Changing a minibinder against a NIPSNAP domain protein, step by step

The target is a NIPSNAP domain-containing protein from Pseudomonadota.

Target sequence: MTLDHRWLHGAAFAALVLVTTLANATAATPAPEVAEHDDGTRSASIQQLRIYRVHPGNEQAFHDRFRDHALRIMARHGFDVLATWETESEGLTEFAYLLEWPDTETMQARWADFMADEEWAAIKRETGQRHGRFVDGIEDRTLRPTPYSPRSRFLPAD

Starting binder: DFDEAAFEKAMENMSPKQREKLEKAMEKYKRQQAENGGSPDRKSYEFGPDDDDEDLFDYIMLFFQ

Modelled complex:
């Protein structure tokens, strides 16, 4: 009987581990620079409600282009589309969609990127040649969510 | 209110061709707002037969608070 573990119980063993400290001068990480304060018109996330009045006769073509092209190109440019709707107002089809942005500057920059997208420009040109005008009017609203809204987002956060 | 400073800054980062298109669209937008008794603060636009790119007006509207 040579290797049971009874004789190990009373040994307090101090293992000396030599720690070699490399003197790395960590350059102080600069504190994150606070960008110049945007003038306080937005304090948190903002939402953008967009409403298009669809040209009569082009309802299906409008939906096909938005579903099959605009959504994925918007996603490529970092658009966060929360929801889309269709309604009728005064006999005319309206299409509404809701976007969310961290701030106004980001919204303006991503919209500029989307407007400059060459694939989107080509799709608009091709569909415009085929169907004519898709939109007769536009409305845009910048919204701030209220703290009592039952939902501040429509999709789960990742 | 129209954020003119932000709009001018945004145009500085664009090609001269894009800036010219936006400036022309802004003149149309302002004219329509004046004709309809509105102001630059209203964020809507009705397309006429000669308007060729709705994205320009979408962009301009982003600068109204």
């Amino acid at each position: 009987m040579t290797l049971d573990h009874r004789w190990l119980h009373g040994a307090a063993f101090a293992a000396l581990v030599l720690v070699t400290t490399l003197a790395n001068a960590t350059a102080a990480t600069p504190a994150p620079e606070v960008a110049e304060h945007d003038d306080g018109t937005r304090s948190a996330s903002i939402q953008q409600l967009r409403i298009y009045r669809v040209h009569p006769g082009n309802e299906q073509a409008f939906h096909d282009r938005f579903r099959d092209h605009a959504l994925r190109i918007m996603a490529r440019h970092g658009f966060d589309v929360l929801a889309t709707w269709e309604t009728e107002s005064e006999g005319l089809t309206e299409f509404a969609y809701l976007l969310e942005w961290p701030d106004t500057e980001t919204m303006q920059a991503r919209w500029a990127d989307f407007m400059a997208d060459e694939e989107w420009a080509a799709i608009k040109r091709e569909t415009g040649q085929r169907h004519g005008r898709f939109v007769d009017g536009i409305e845009d609203r910048t919204l701030r969510p209220t703290p009592y809204s039952p939902r501040s987002r429509f999709l789960p956060a990742d | 209110d129209f954020d003119e400073a932000a709009f001018e800054k945004a145009m500085e980062n664009m090609s001269p061709k894009q800036r010219e298109k936006l400036e022309k669209a802004m003149e149309k937008y302002k004219r329509q707002q004046a004709e309809n008794g509105g102001s630059p603060d209203r964020k809507s636009y009705e397309f006429g037969p000669d308007d060729d790119d709705e994205d320009l007006f979408d962009y301009i509207m982003l600068f109204f608070q």

The structures and binding effects described here may be plausible, but all are computed predictions, not measurements.

Step 1. What does changing alanine 6 to threonine and leucine 62 to valine do to binding? In the starting binder, our first template, Ala6 has no steady contact, while Leu62 rests against the target's Met107, Gln108 and Trp111.

Prediction: Nothing notable; binding is expected to hold steady, and the template stays. Val62 keeps those partners and adds a backbone hydrogen bond to Gln108, which Thr6 just grazes. The pose shifts, and binder Lys43 loses its hydrogen bond to target Thr142. The patch appears to accept either hydrophobic side chain.

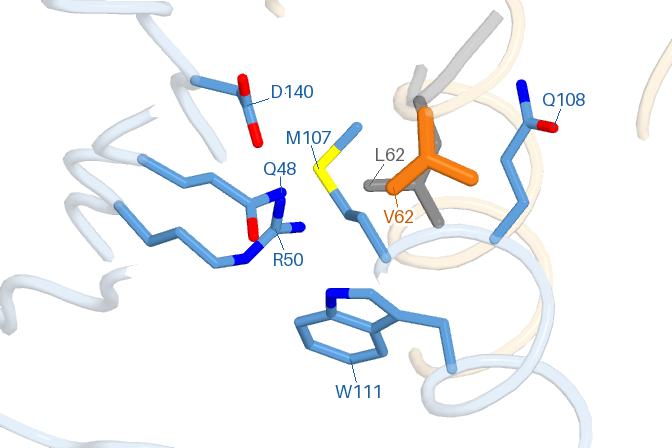
Leucine 62 to valine near target Met107, Gln108 and Trp111, with the old side chain gray, the new one orange and target residues blue. Dashes in these pictures mark polar contacts in a single prediction; the text follows the consensus of the predictions, so the two can differ.

Step 2. Does a variant with aspartate 58 to alanine and leucine 62 to valine retain, exceed or fall short of the template's binding? Asp58 makes a salt bridge with target Arg50 and a hydrogen bond to Tyr52. Leu62 sits as before.

Prediction: It exceeds the template in modelled binding, and both changes carry forward. Ala58 only brushes target Arg50, Trp111 and Ile138, and Val62 again bonds to Gln108. Burying a charge beside those hydrophobic residues may cost more than the salt bridge repays, though the alanine is never tested alone.

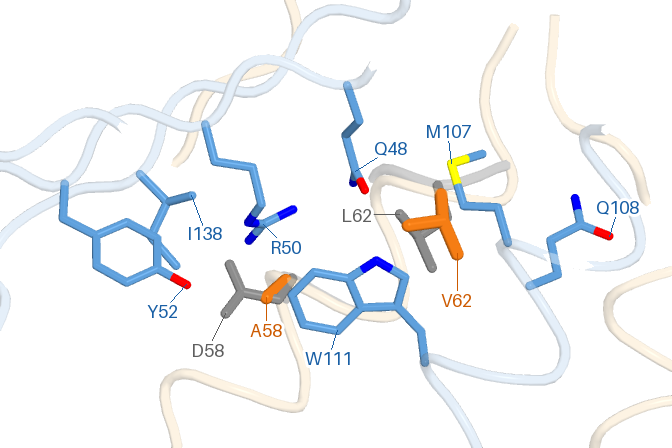
Aspartate 58 to alanine and leucine 62 to valine, near target Arg50, Tyr52, Gln108 and Trp111.

Step 3. Is there any binding benefit from tyrosine 45 to tryptophan and phenylalanine 63 to arginine? Tyr45, in the binder's strand, pairs backbone to backbone with target Ile138, and Phe63 leans on target Gln108.

Prediction: None. The pair is a large predicted liability. Trp45 keeps the pairing and Arg63 makes a backbone hydrogen bond to Gln108, but the pose moves. Binder Phe57 reaches Ile138, while Lys43 and Asp53 lose their salt bridges to target Asp140 and Lys124. Either change could be responsible.

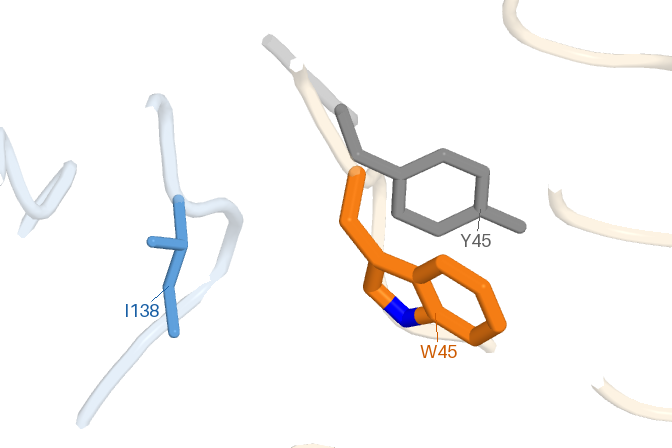
Tyrosine 45 to tryptophan, beside target Ile138.

Step 4. How does a binder with aspartate 41 to asparagine and tyrosine 45 to arginine compare with the template? Asp41, in a loop, grazes target Arg141, and Tyr45 pairs with target Ile138.

Prediction: It probably underperforms by a wide margin. Both contacts survive, and binder Gln65 even gains one with target Thr142, so the contacts do not explain the drop. The tyrosine ring may help support the binder's own fold.

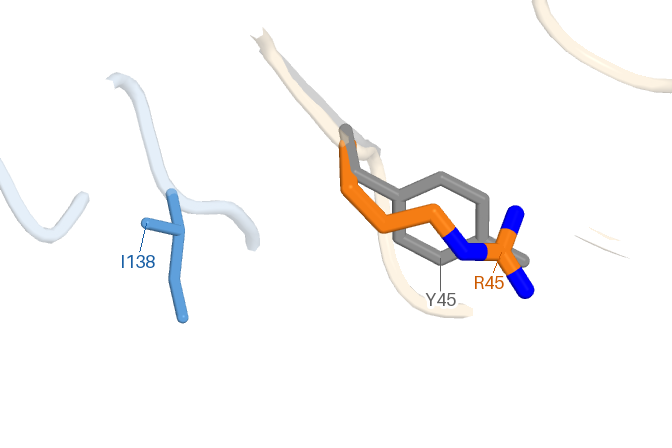
Tyrosine 45 to arginine, beside target Ile138.

Step 5. What happens to affinity with glutamate 46 to isoleucine, alanine 58 to methionine and tyrosine 59 to serine? Glu46 forms a salt bridge with target Arg53, Ala58 skims target Arg50, Trp111 and Ile138, and Tyr59 covers target Trp111, Ala112 and Met115.

Prediction: Computed affinity falls sharply. In a shifted pose, Met58 fits against target Tyr52, Trp111 and Ile138, but Ile46 cannot form the salt bridge, and Ser59 leaves Ala112 to binder Met14. Losing a charge pair and an aromatic ring together plausibly outweighs any added packing.

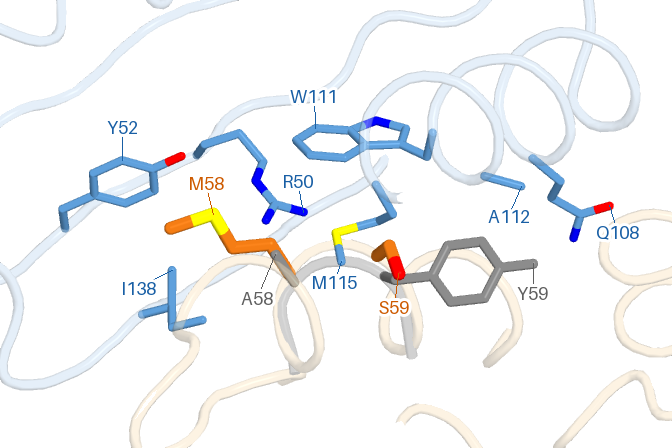
Alanine 58 to methionine and tyrosine 59 to serine, near target Arg50, Tyr52, Trp111 and Met115.

Step 6. What does aspartate 41 to glutamine do to binding? Asp41 has only its glancing contact with target Arg141.

Prediction: Modelled binding holds steady, and the change is not kept. Gln41 finds no lasting partner. This tolerance suggests that the trouble in step 4 comes from replacing Tyr45.

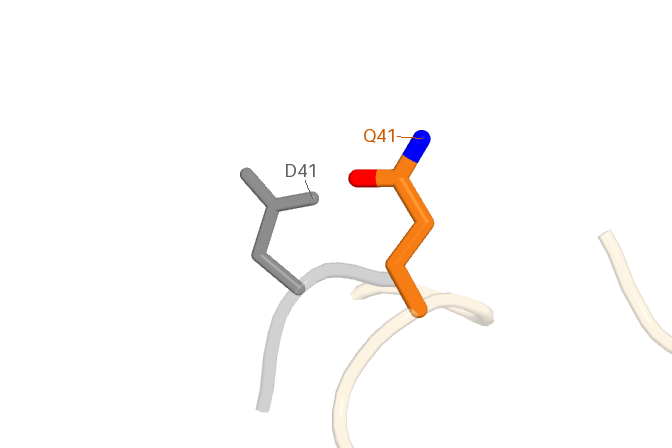
Aspartate 41 to glutamine, with the old binder overlaid on the new pose and no target residue near enough to draw.

Step 7. Does a variant with tyrosine 45 to histidine, tyrosine 59 to lysine and valine 62 to asparagine retain, exceed or fall short of the template's binding? Tyr45 pairs with target Ile138, while Tyr59 and Val62 cover the target helix around Trp111.

Prediction: It falls far short in predicted binding. No reliable pose emerges, so there are no new contacts to read. Polar side chains probably suit that largely hydrophobic helix face poorly, and losing Tyr45 may add to the damage.

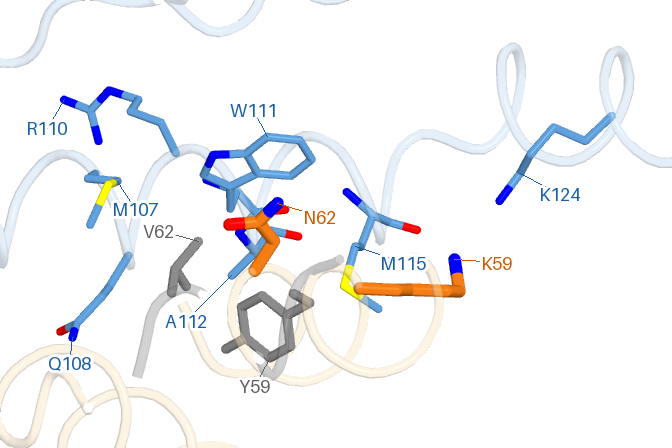
Tyrosine 59 to lysine and valine 62 to asparagine, overlaid on the earlier pose near target Met107, Trp111 and Met115.

Step 8. Is there any binding benefit from leucine 56 to tryptophan? Leu56, in the binder's third helix, lightly touches target Met115.

Prediction: None. It is a predicted liability. Trp56 presses more fully on Met115, but binder Gly48 loses its backbone hydrogen bond to target Arg133. The bulky ring may be hard to accommodate, even though it adds contact.

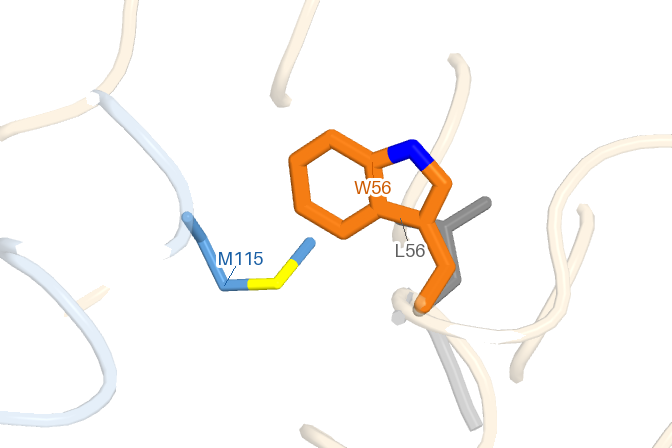
Leucine 56 to tryptophan, beside target Met115.

Step 9. How does proline 49 to serine affect the binder compared with the template? Pro49 sits in a loop, just within reach of target Arg133.

Prediction: It probably matches the template, which stays. Ser49 touches Arg133 just as lightly. The bond from binder Gly48 disappears here too, so that loss alone is unlikely to explain step 8.

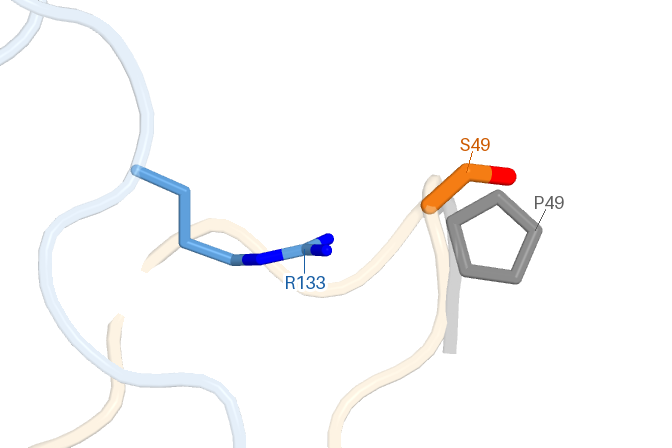
Proline 49 to serine, beside target Arg133.

Step 10. What happens to affinity with tyrosine 59 to leucine, phenylalanine 63 to serine and glutamine 65 to leucine? Tyr59 covers target Trp111, Ala112 and Met115, Phe63 rests on target Gln108, and Gln65 grazes target Thr104.

Prediction: Expected affinity falls. Leu65 settles against Thr104, but Leu59 loses Trp111 and Ser63 hardly reaches Gln108. Binder Lys43 also gives up its salt bridge to target Asp140. New contacts appear elsewhere, but they seem not to make up for removing two aromatic rings.

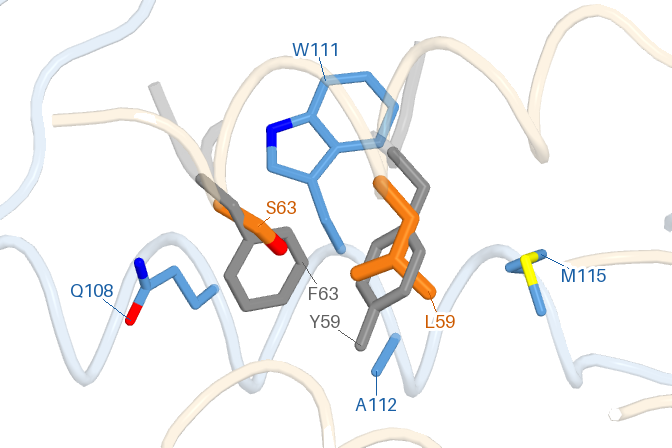
Tyrosine 59 to leucine and phenylalanine 63 to serine, near target Gln108, Trp111, Ala112 and Met115.

Step 11. What do lysine 43 to tyrosine and glutamate 46 to aspartate do to binding? Lys43 holds target Asp140 through both a backbone hydrogen bond and a salt bridge, and Glu46 pairs with target Arg53.

Prediction: They greatly weaken modelled binding. Asp46 has no steady contact, and the backbone of Tyr43 bonds to target Ile138 instead. Binder Tyr45 and Phe47 lose their backbone bonds to the target, while Asp41 and Ser44 pick up Arg53. The strand appears to slip out of register, perhaps because the two original charge pairs help align it.

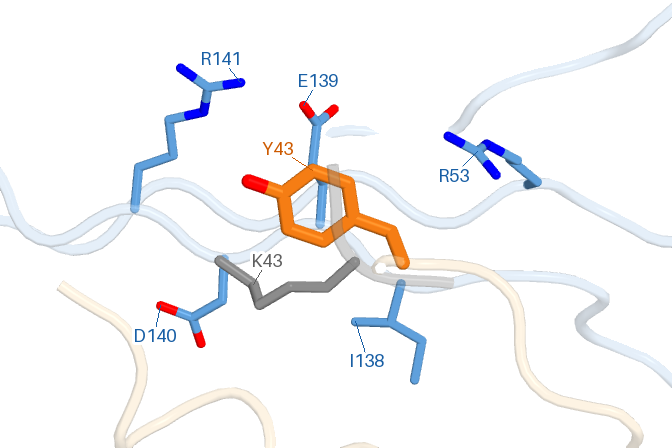
Lysine 43 to tyrosine near target Ile138, Glu139 and Asp140, with the old binder overlaid on the new pose.

Step 12. Does a variant with leucine 56 to phenylalanine and alanine 58 to serine retain, exceed or fall short of the template's binding? Leu56 brushes target Met115, and Ala58 skims target Arg50, Trp111 and Ile138.

Prediction: It retains the computed binding, and neither change is kept. Phe56 lies against Met115, while Ser58 hydrogen bonds to Arg50 and contacts Trp111. A small, uncharged residue seems sufficient at 58, although the two changes could offset each other.

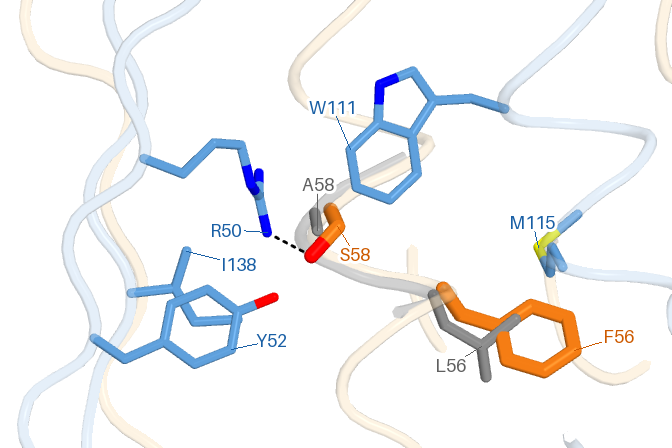
Leucine 56 to phenylalanine and alanine 58 to serine near target Arg50, Trp111 and Met115, with the old binder overlaid on the new pose.

Step 13. Is there any binding benefit from phenylalanine 47 to methionine? Phe47, just past the binder's strand, lies against target Asp136 and Ile138 and shares a backbone hydrogen bond with Asp136.

Prediction: Yes, a predicted benefit, and this becomes the template. Met47 keeps both contacts with Asp136 and trades Ile138 for target Arg133, while binder Glu54 now meets Ile138. A flexible side chain may fit this edge better than a rigid ring.

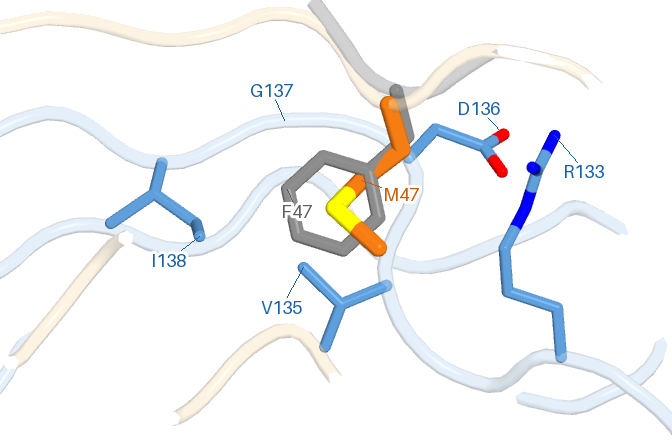
Phenylalanine 47 to methionine near target Arg133, Asp136 and Ile138, with the old binder overlaid on the new pose.

Step 14. How does a binder with aspartate 1 to glycine and serine 44 to arginine compare with the template? Asp1 has no steady contact, and Ser44 sits against target Glu139.

Prediction: It probably matches the template, which stays. Gly1 remains unengaged. Arg44 forms a salt bridge with Glu139 but also approaches the positive target Arg141, so attraction and repulsion may cancel.

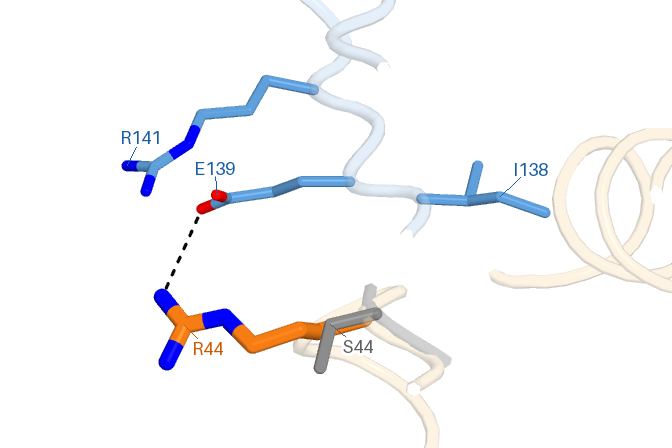
Serine 44 to arginine, near target Ile138, Glu139 and Arg141.

Step 15. What happens to affinity when glycine 48 to serine is introduced? The backbone of Gly48 hydrogen bonds to target Arg133.

Prediction: Modelled affinity holds steady, and glycine stays. Ser48 makes the same bond, which needs no particular side chain. Binder Glu54 loses its contact with target Ile138 at no evident cost.

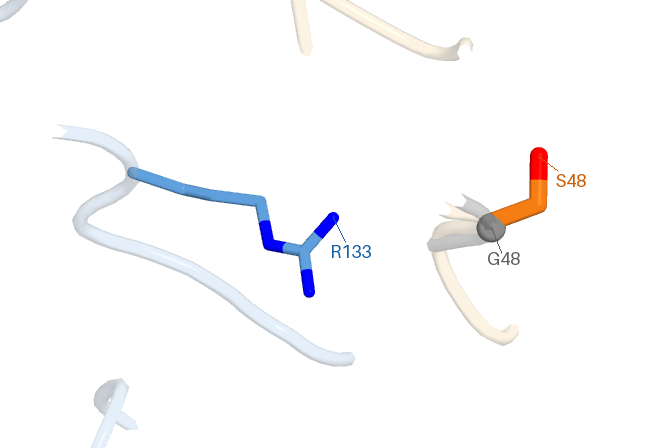
Glycine 48 to serine, beside target Arg133.

Step 16. What do asparagine 13 to lysine, methionine 14 to leucine and tyrosine 59 to phenylalanine do to binding? Asn13, in the first helix, has no steady contact, Met14 grazes target Ala112 and Met115, and Tyr59 covers both plus Trp111.

Prediction: They strengthen predicted binding, and all three are kept. Lys13 forms a salt bridge with target Asp113, bonds to the backbone of Ala109 and rests on Ala112. Leu14 meets target Met115 and Ala116, and Phe59 keeps the tyrosine's partners. Binder Gln18 and Asp51 add hydrogen bonds to target Met115 and Arg133. The wider footprint probably helps, but no single change can be credited.

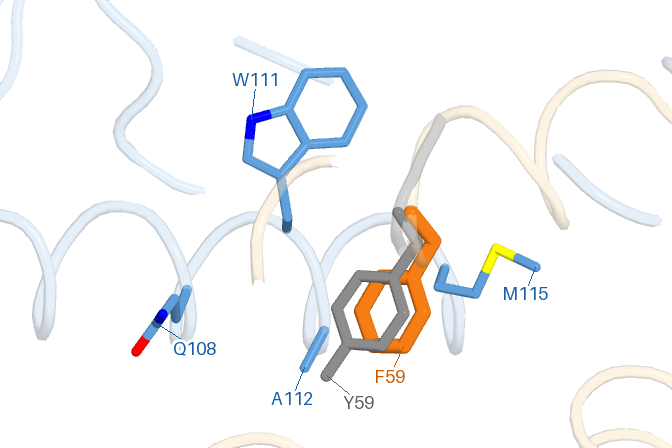
Tyrosine 59 to phenylalanine, near target Trp111, Ala112 and Met115.

The best design comes from step 16 and is predicted to bind far better than the start. It carries Lys13, Leu14, Met47, Ala58, Phe59 and Val62.

Final binder: DFDEAAFEKAMEKLSPKQREKLEKAMEKYKRQQAENGGSPDRKSYEMGPDDDDEDLFAFIMVFFQ

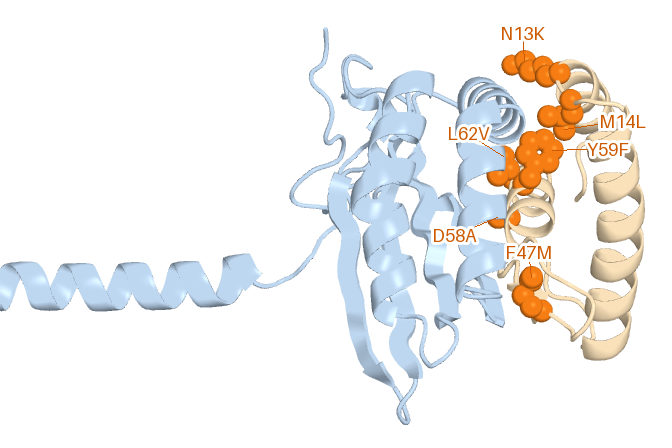
The whole final complex, with the target pale blue, the binder pale orange and side chains that differ from the start as orange spheres.

What does this target want? The predictions favor a binder whose backbone at 43, 45 and 47 pairs with target Asp140, Ile138 and Asp136. Along that stretch they favor lysine at 43 for Asp140, tyrosine at 45, glutamate at 46 for target Arg53, and methionine over phenylalanine at 47. Acidic binder residues at 53 to 55 meet target Lys124 and Arg65, though these are never varied.

Against the target helix around Trp111, the predictions favor aromatic rings at binder positions 59 and 63, valine or leucine at 62, and a small, uncharged residue at 58. A positive side chain at 13 and a hydrophobic one at 14 extend the interface toward target Asp113 and Ala116. The predictions disfavor tryptophan at 56, replacing Tyr45, breaking the strand's charge pairs, and exchanging the hydrophobic residues at 59, 62 and 63 for polar ones. Most of these preferences come from combined changes, so they are firmer as a pattern than at any one position.